# Nanobody variants against 3-hydroxyacyl-CoA dehydrogenase

The target is 3-hydroxyacyl-CoA dehydrogenase, possibly a single domain of it, and the binder is a nanobody. All structures and effects on binding are computed from a predicted interface, not measured.

Target sequence: MRQDRFAGLHFFNPVPMMKLVEVIKTPMTSQKTYESLIDFTKALGKHPVSCKDTPGFIVNRLLVPYLMEAVRLYERGDASMEDIDTSMKLGAGYPMGPFELLDYVGLDTVKFILDGWYETDAKNPLFQPVMSLKKLVAENKLGKKTGEGYYKYK

Starting design: EVQLVESGGGLVQAGGSLRLFCAASGFTNDLDTASWLRQAPGKRREWVALIDSDGSTRYADSVKDRFTISRDNAKNTVSLQMNSLKPEDTAIYFCARYNFYDRGGGYIVEIYWGQGTQVTVSS

Predicted starting complex, target first:
């Protein structure tokens, strides 16, 4: 296996609509390989950014903990889901609030990511299991794609 | 083992045409995204054309409407038809193929290149 010819590409769903691609360099990725993937990504009409091969790269590493903090705020009874979503949209300019985004991405997807990080770093407070997420996934309420997640959709 | 061999390069006068071929062996599946790139003396390698697995094509603005990428799945070849050639098209042309490994949240991509074929366009 030629490890210097490998690098990661992380696309965002829905791929035709999402411009961002994370180009992931491993310690073994050659500069030639990296530059070729940057050019390839641009040829696809995408905007490449680069990062190292670390858990969650850029977007997920920042976004998943943020989403879980929103869920923890709700679970403590500090605010309603609707007010949390509204507050992030109006107060921070987010296109979707965190519960809307959880349902859009899929609760199963987010839980798999979080569980994987928890398995490797169980003491990290940002990665701790979240009870409502666990329950909804167990009930097959996975978000918009199943008609129900944190909210109901039909 | 995957091997890529470019051919069809040469010397041609401005306004002329050439057809480049990229023959591949060792590819056994539907991973069939391919590109042509070129590198002129003293310049960075630049992307020229791309054809993906569903046959969709994309072109750099500098070659759009003059170059056509196509493939022949029966012969496992990718070609680049180059028409209305200009001196600025002078470069070494490389074929690249991309092997994608799905890892649930993204892809690991392995890149293969050929050795290149020289295209020289005289005025």
């Amino acid at each position: 296996m030629r490890q210097d010819r490998f690098a990661g590409l992380h696309f965002f769903n829905p791929v035709p609509m999402m411009k961002l691609v994370e180009v992931i360099k491993t310690p073994m990725t050659s500069q030639k390989t990296y530059e070729s993937l940057i050019d390839f990504t641009k040829a696809l009409g995408k905007h490449p950014v680069s990062c190292k091969d670390t858990p969650g790269f850029i977007v997920n590493r920042l976004l998943v903990p943020y989403l879980m903090e929103a869920v923890r705020l709700y679970e403590r009874g500090d605010a309603s889901m609707e007010d949390i979503d509204t507050s992030m949209k109006l107060g921070a300019g987010y296109p979707m609030g965190p519960f809307e985004l959880l349902d859009y991405v899929g609760l199963d997807t987010v839980k798999f990511i979080l569980d994987g990080w928890y398995e490797t770093d169980a003491k990290n407070p940002l990665f701790q299991p979240v009870m409502s997420l666990k329950k909804l996934v167990a009930e097959n309420k996975l978000g918009k794609k199943t008609g129900e997640g944190y909210y109901k959709y039909k | 083992e995957v091997q890529l061999v470019e051919s069809g390069g040469g010397l041609v006068q401005a306004g002329g045409s050439l057809r480049l071929f990229c023959a591949a062996s060792g590819f056994t599946n539907d991973l069939d995204t391919a590109s042509w790139l070129r590198q002129a003396p003293g310049k960075r390698r630049e992307w020229v054309a791309l054809i993906d697995s569903d046959g969709s094509t994309r072109y750099a603005d500098s070659v759009k409407d003059r170059f056509t990428i196509s493939r022949d799945n029966a012969k496992n070849t990718v070609s680049l038809q180059m028409n209305s050639l200009k001196p600025e098209d002078t470069a070494i042309y490389f074929c690249a193929r991309y092997n994608f490994y799905d890892r649930g949240g993204g892809y690991i991509v392995e890149i293969y290149w050929g050795q290149g074929t020289q295209v020289t366009v005289s005025s």

Numbering is sequential along each chain and follows no antibody scheme.

The starting design lays CDR3 alongside a target strand, with binder Y107, V109 and I111 making backbone hydrogen bonds to target L9, A7 and R5, respectively. On the neighboring helix, target F40 is surrounded by binder T33, L50, Y98 and F100. This design is the first incumbent, the running best on which each round builds.

## 1. R58→G/Y98→M/E110→M

The combination R58→G/Y98→M/E110→M ranks far worse. In the incumbent, binder R58 hydrogen-bonds to the target A43 backbone and touches L44, while binder Y98 and E110 meet target F40 and F6, respectively. The variant cannot be placed reliably, and no single mutation can be blamed.

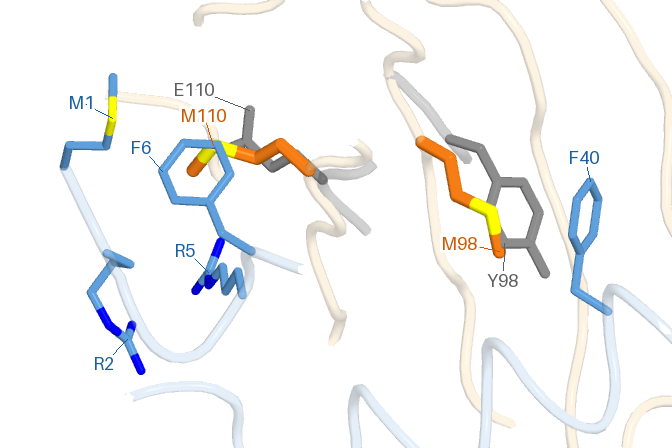
E110→M and Y98→M near target R5, F6 and F40, with old side chains in gray, new ones in orange and target residues in blue. Only one of the repeated predictions is pictured each time, with dashes for its possible hydrogen bonds; the text counts only contacts that most of the models share.

## 2. Y98→G

Alone, Y98→G is predicted to be highly damaging. Glycine removes the CDR3 ring resting on target F40, and the binding mode becomes uncertain. Lost packing or a looser loop could be responsible.

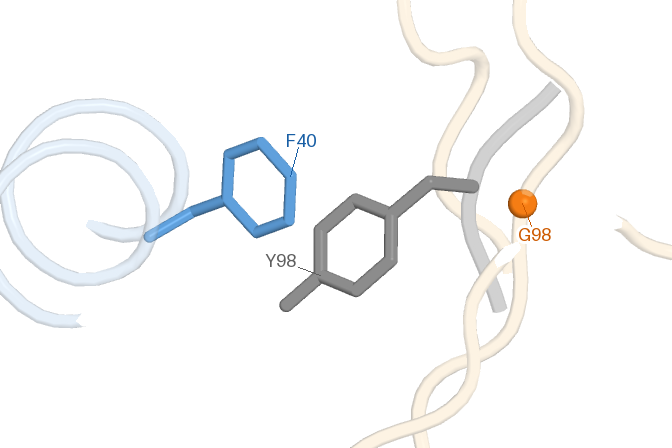
Y98→G beside target F40, with the variant laid onto the incumbent's pose.

## 3. D102→G/Y107→T/E110→F

D102→G/Y107→T/E110→F comes out behind in the prediction. Beforehand, binder D102 has no steady contact, Y107 bonds to target L9 and leans on F11, and binder E110 lies against target F6. Losing the ring beside F11 may matter, but the mutations are confounded and the new pose is unreliable.

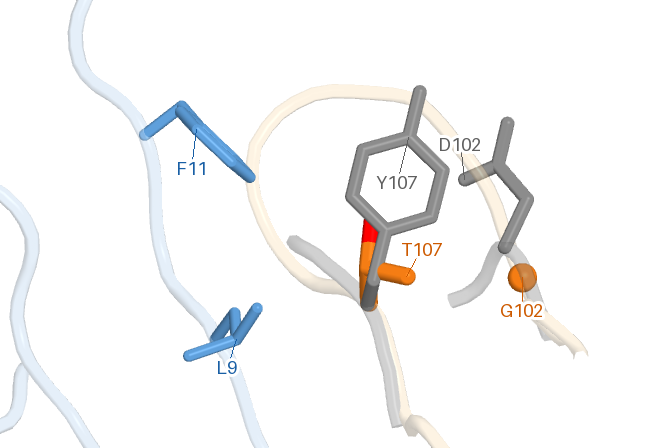
Y107→T and D102→G, shown with target L9 and F11.

## 4. V109→Y

V109→Y is predicted to weaken binding greatly. The valine sits between target L9 on the strand and L37 on the helix. Tyrosine is plausibly too large for that space, although there is no dependable pose to confirm it.

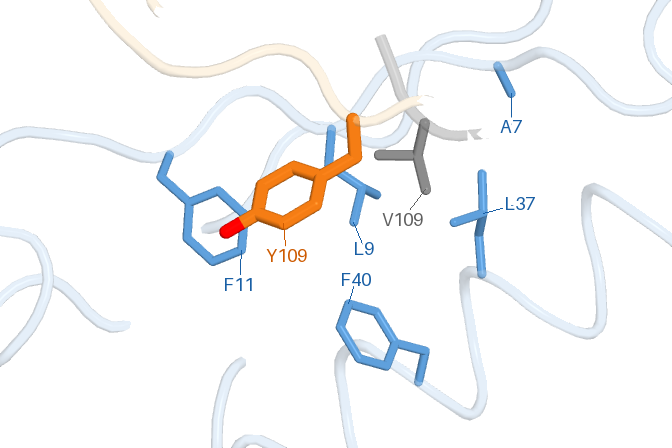
V109→Y among target A7, L9, L37 and F40.

## 5. V109→D

V109→D ranks worse than the incumbent. Its placement is uncertain, but a carboxylate between target L9 and L37 would probably shed water without finding a polar partner.

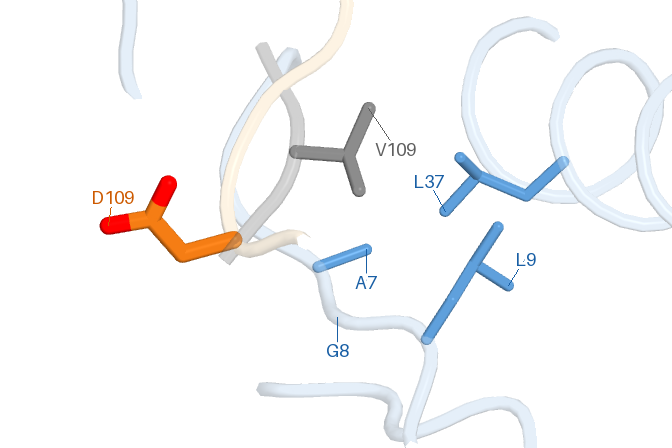
V109→D near target A7, L9 and L37.

## 6. I111→L

I111→L is predicted to be neutral and is not kept. Leucine preserves the backbone bond to target R5 and the contact with target T33, but lets go of S36 and L37. Binder Y98 now reaches L37, which may compensate.

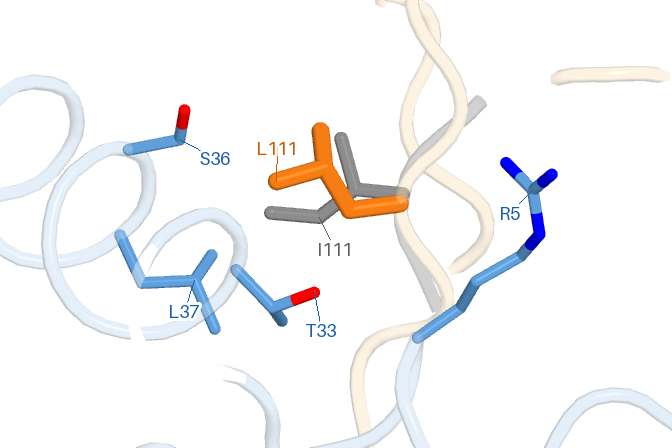
I111→L with target R5, T33, S36 and L37.

## 7. V109→A

V109→A is predicted to be tolerated, leaving the incumbent in place. Alanine still bonds to the target A7 backbone and touches L9 and L37, so a small nonpolar side chain appears sufficient.

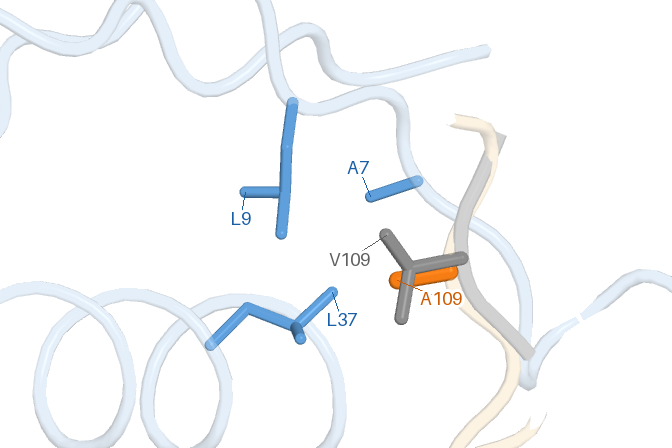
V109→A beside target A7, L9 and L37.

## 8. I111→V

I111→V comes out ahead in the prediction and becomes the incumbent. Valine keeps the bond to target R5 and the packing against target T33 and L37, gives up S36, and binder Y98 gains contact with L37. Leucine brings that same Y98 contact without benefit, so the advantage may lie in a compact, β-branched side chain that suits strand pairing and retains L37.

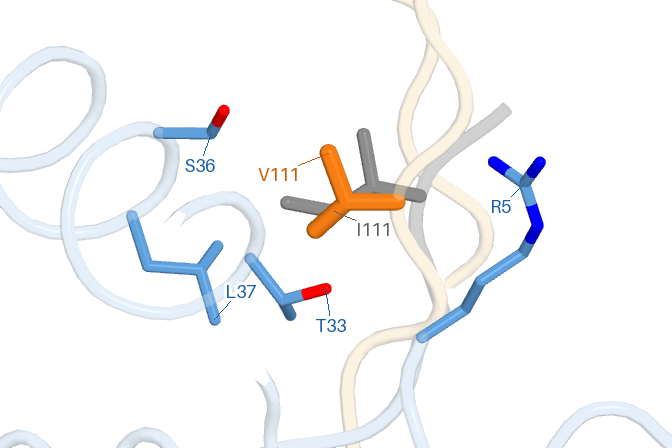
I111→V with target R5, T33, S36 and L37.

## 9. Y98→F

Y98→F ranks level with the incumbent, and tyrosine stays. The ring still covers target L37 and F40 and adds S36, suggesting that the hydroxyl contributes little.

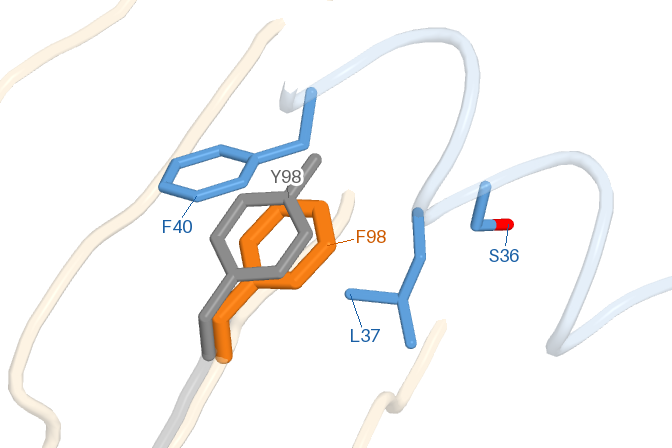
Y98→F against target S36, L37 and F40.

## 10. G106→Y

G106→Y is predicted to be beneficial and is carried forward. This CDR3 glycine only grazes target L9 and H10, whereas tyrosine settles against H10 and the loop residue F57. The added aromatic packing seems to outweigh a lost hydrogen bond between the binder G105 backbone and target H10.

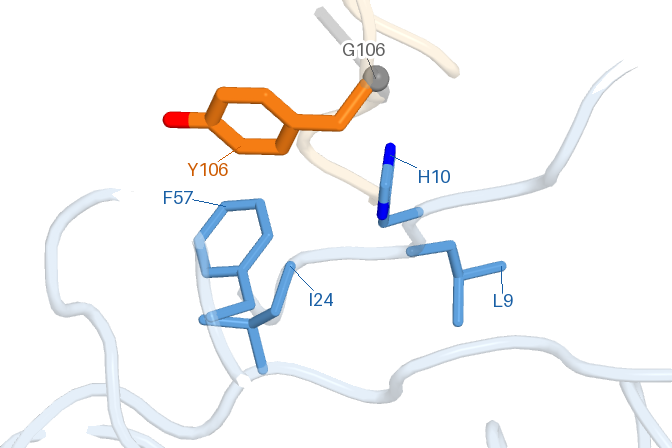
G106→Y near target L9, H10, I24 and F57.

## 11. Y107→F

The prediction is essentially unchanged by Y107→F, which is not adopted. Both the backbone bond to target L9 and the packing on F11 persist, and neither requires the hydroxyl.

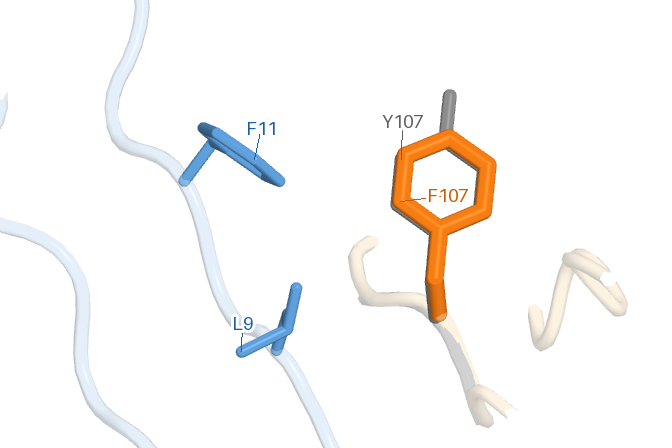
Y107→F beside target L9 and F11.

## 12. V109→W

V109→W is predicted to be strongly deleterious. Tryptophan retains target A7, L9 and L37 and extends to F40. Binder L50 gains target A43 and binder Y106 gains target G8, while binder Y107 loses target F11. The added contacts do not explain the result; the bulky ring may push the surrounding interface out of its preferred fit.

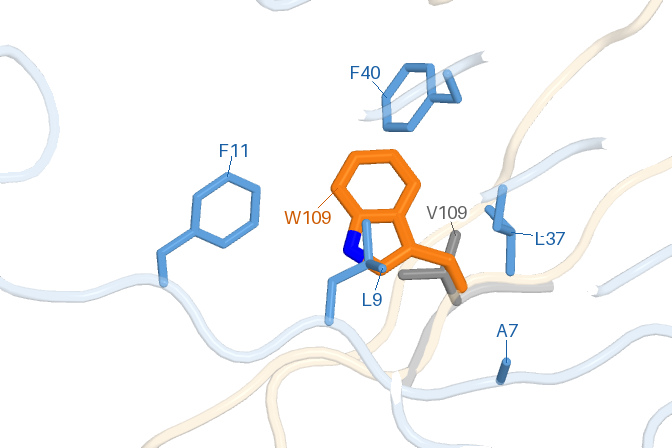
V109→W among target A7, L9, F11, L37 and F40.

## 13. R58→I/Y98→P/V111→S

R58→I/Y98→P/V111→S falls far behind in the prediction, with no trustworthy pose. In the incumbent, binder R58 bonds to the backbone of target A43 and L44, binder Y98 covers target L37 and F40, and binder V111 meets target T33 and L37. Isoleucine cannot make those side-chain bonds, proline constrains the backbone, and serine is polar, but their effects cannot be separated.

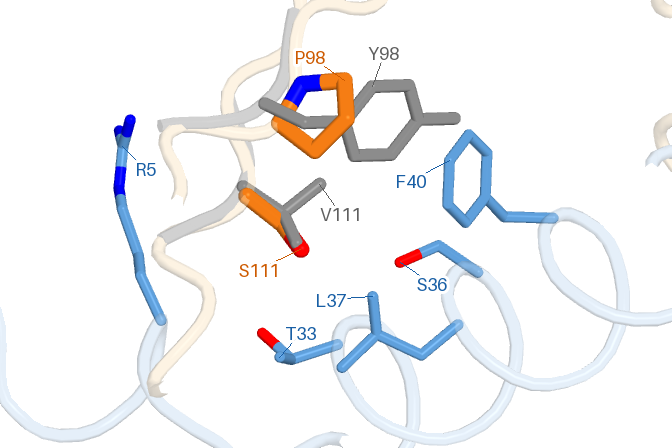
V111→S and Y98→P with target R5, T33, L37 and F40.

## 14. V109→F

With V109→F, the design ranks far worse. Phenylalanine keeps valine's contacts and adds target F40, and binder Y106 picks up target G8. However, binder F100 and Y101 come away from target F40 and F6, respectively. As with tryptophan, a large ring seems to fit only at its neighbors' expense.

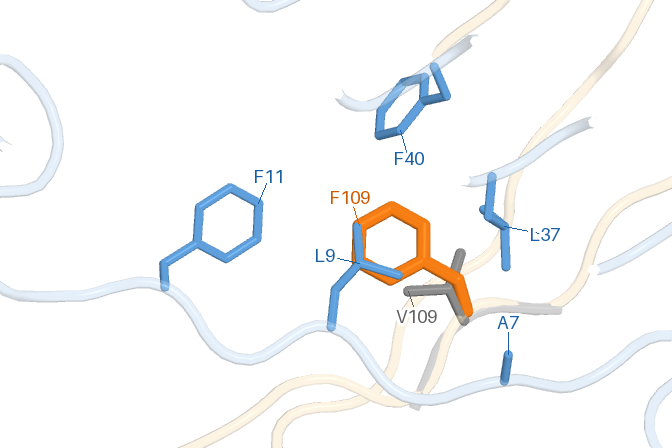
V109→F among target A7, L9, L37 and F40.

## 15. Y98→I

Y98→I is predicted to be neutral, so the incumbent stands. Isoleucine holds target F40 but not L37; binder V109 gains packing on target A7, and binder Y101 loses target F6. Together with the glycine and phenylalanine results, this suggests that position 98 needs hydrophobic bulk but not necessarily a ring.

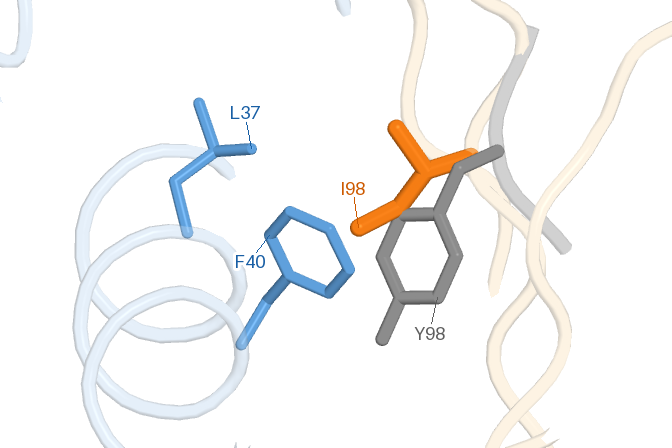
Y98→I beside target L37 and F40.

## 16. N29→H/L50→M/I108→L

N29→H/L50→M/I108→L is predicted to strengthen binding, and all three pass into the incumbent. Binder position 29, in CDR1, has no steady contact before or after. In CDR2, M50 meets target F40 and L44 as leucine does, and binder L108 stays on target F6. Binder Y106 gains target G8, but these similar contacts do not clearly explain the gain, and no mutation can be credited alone.

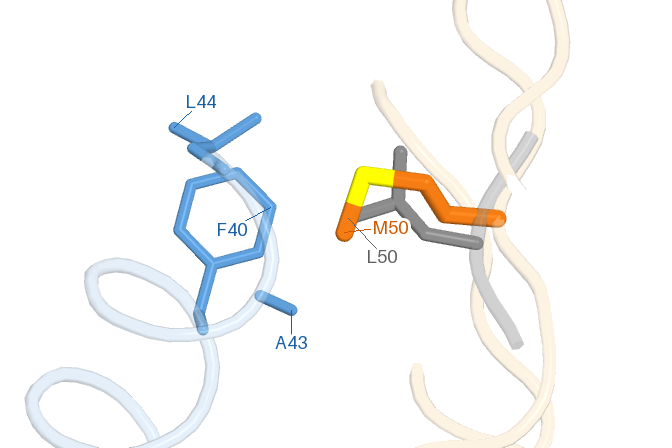
L50→M near target F40, A43 and L44.

## 17. L108→E

L108→E is predicted to be tolerated, without gain, and leucine is retained. Glutamate still lies against target F6. Its methylene groups probably supply the packing while the charge stays in solvent.

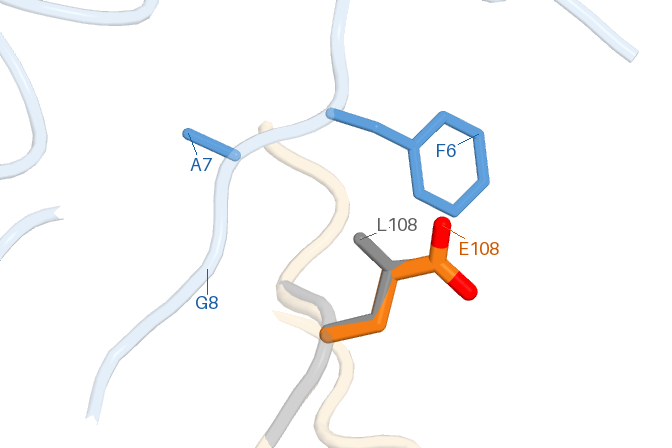
L108→E alongside target F6, A7 and G8.

## The final design and what the target favors

The best design is the round 16 variant, carrying N29→H/L50→M/G106→Y/I108→L/I111→V. It ranks far better than the start, and its interface is predicted with confidence.

Final design: EVQLVESGGGLVQAGGSLRLFCAASGFTHDLDTASWLRQAPGKRREWVAMIDSDGSTRYADSVKDRFTISRDNAKNTVSLQMNSLKPEDTAIYFCARYNFYDRGGYYLVEVYWGQGTQVTVSS

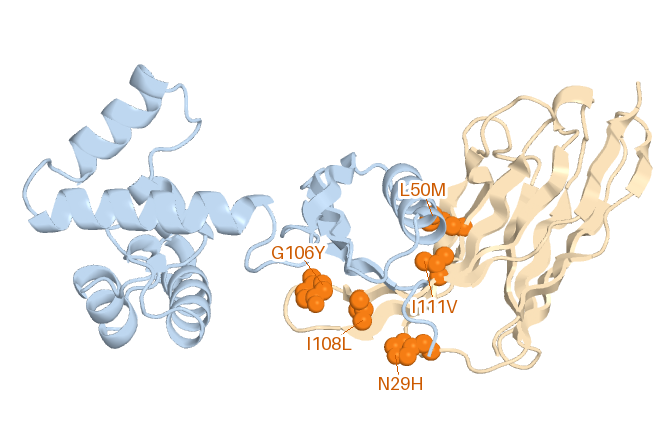
The final complex, with the target in pale blue, the binder in pale orange and side chains that differ from the start as orange spheres.

The predictions favor a CDR3 that pairs with the target strand through the backbone of binder positions 107, 109 and 111. Position 109 should be small and nonpolar, either valine or alanine, to fit between target L9 and L37. At 111, valine is preferred over isoleucine or leucine. Tyrosine at 106 adds packing on target H10 and F57, and either tyrosine or phenylalanine at 107 covers target F11.

Against target F40, the predictions favor a substantial hydrophobic side chain at binder position 98, where tyrosine, phenylalanine and isoleucine all serve. Binder T33, M50 and F100 complete that patch, though their separate contributions are untested. Binder position 108, on target F6, accepts leucine or glutamate.

The changes predicted to be damaging on their own, and best avoided, are an aromatic ring or aspartate at 109 and glycine at 98.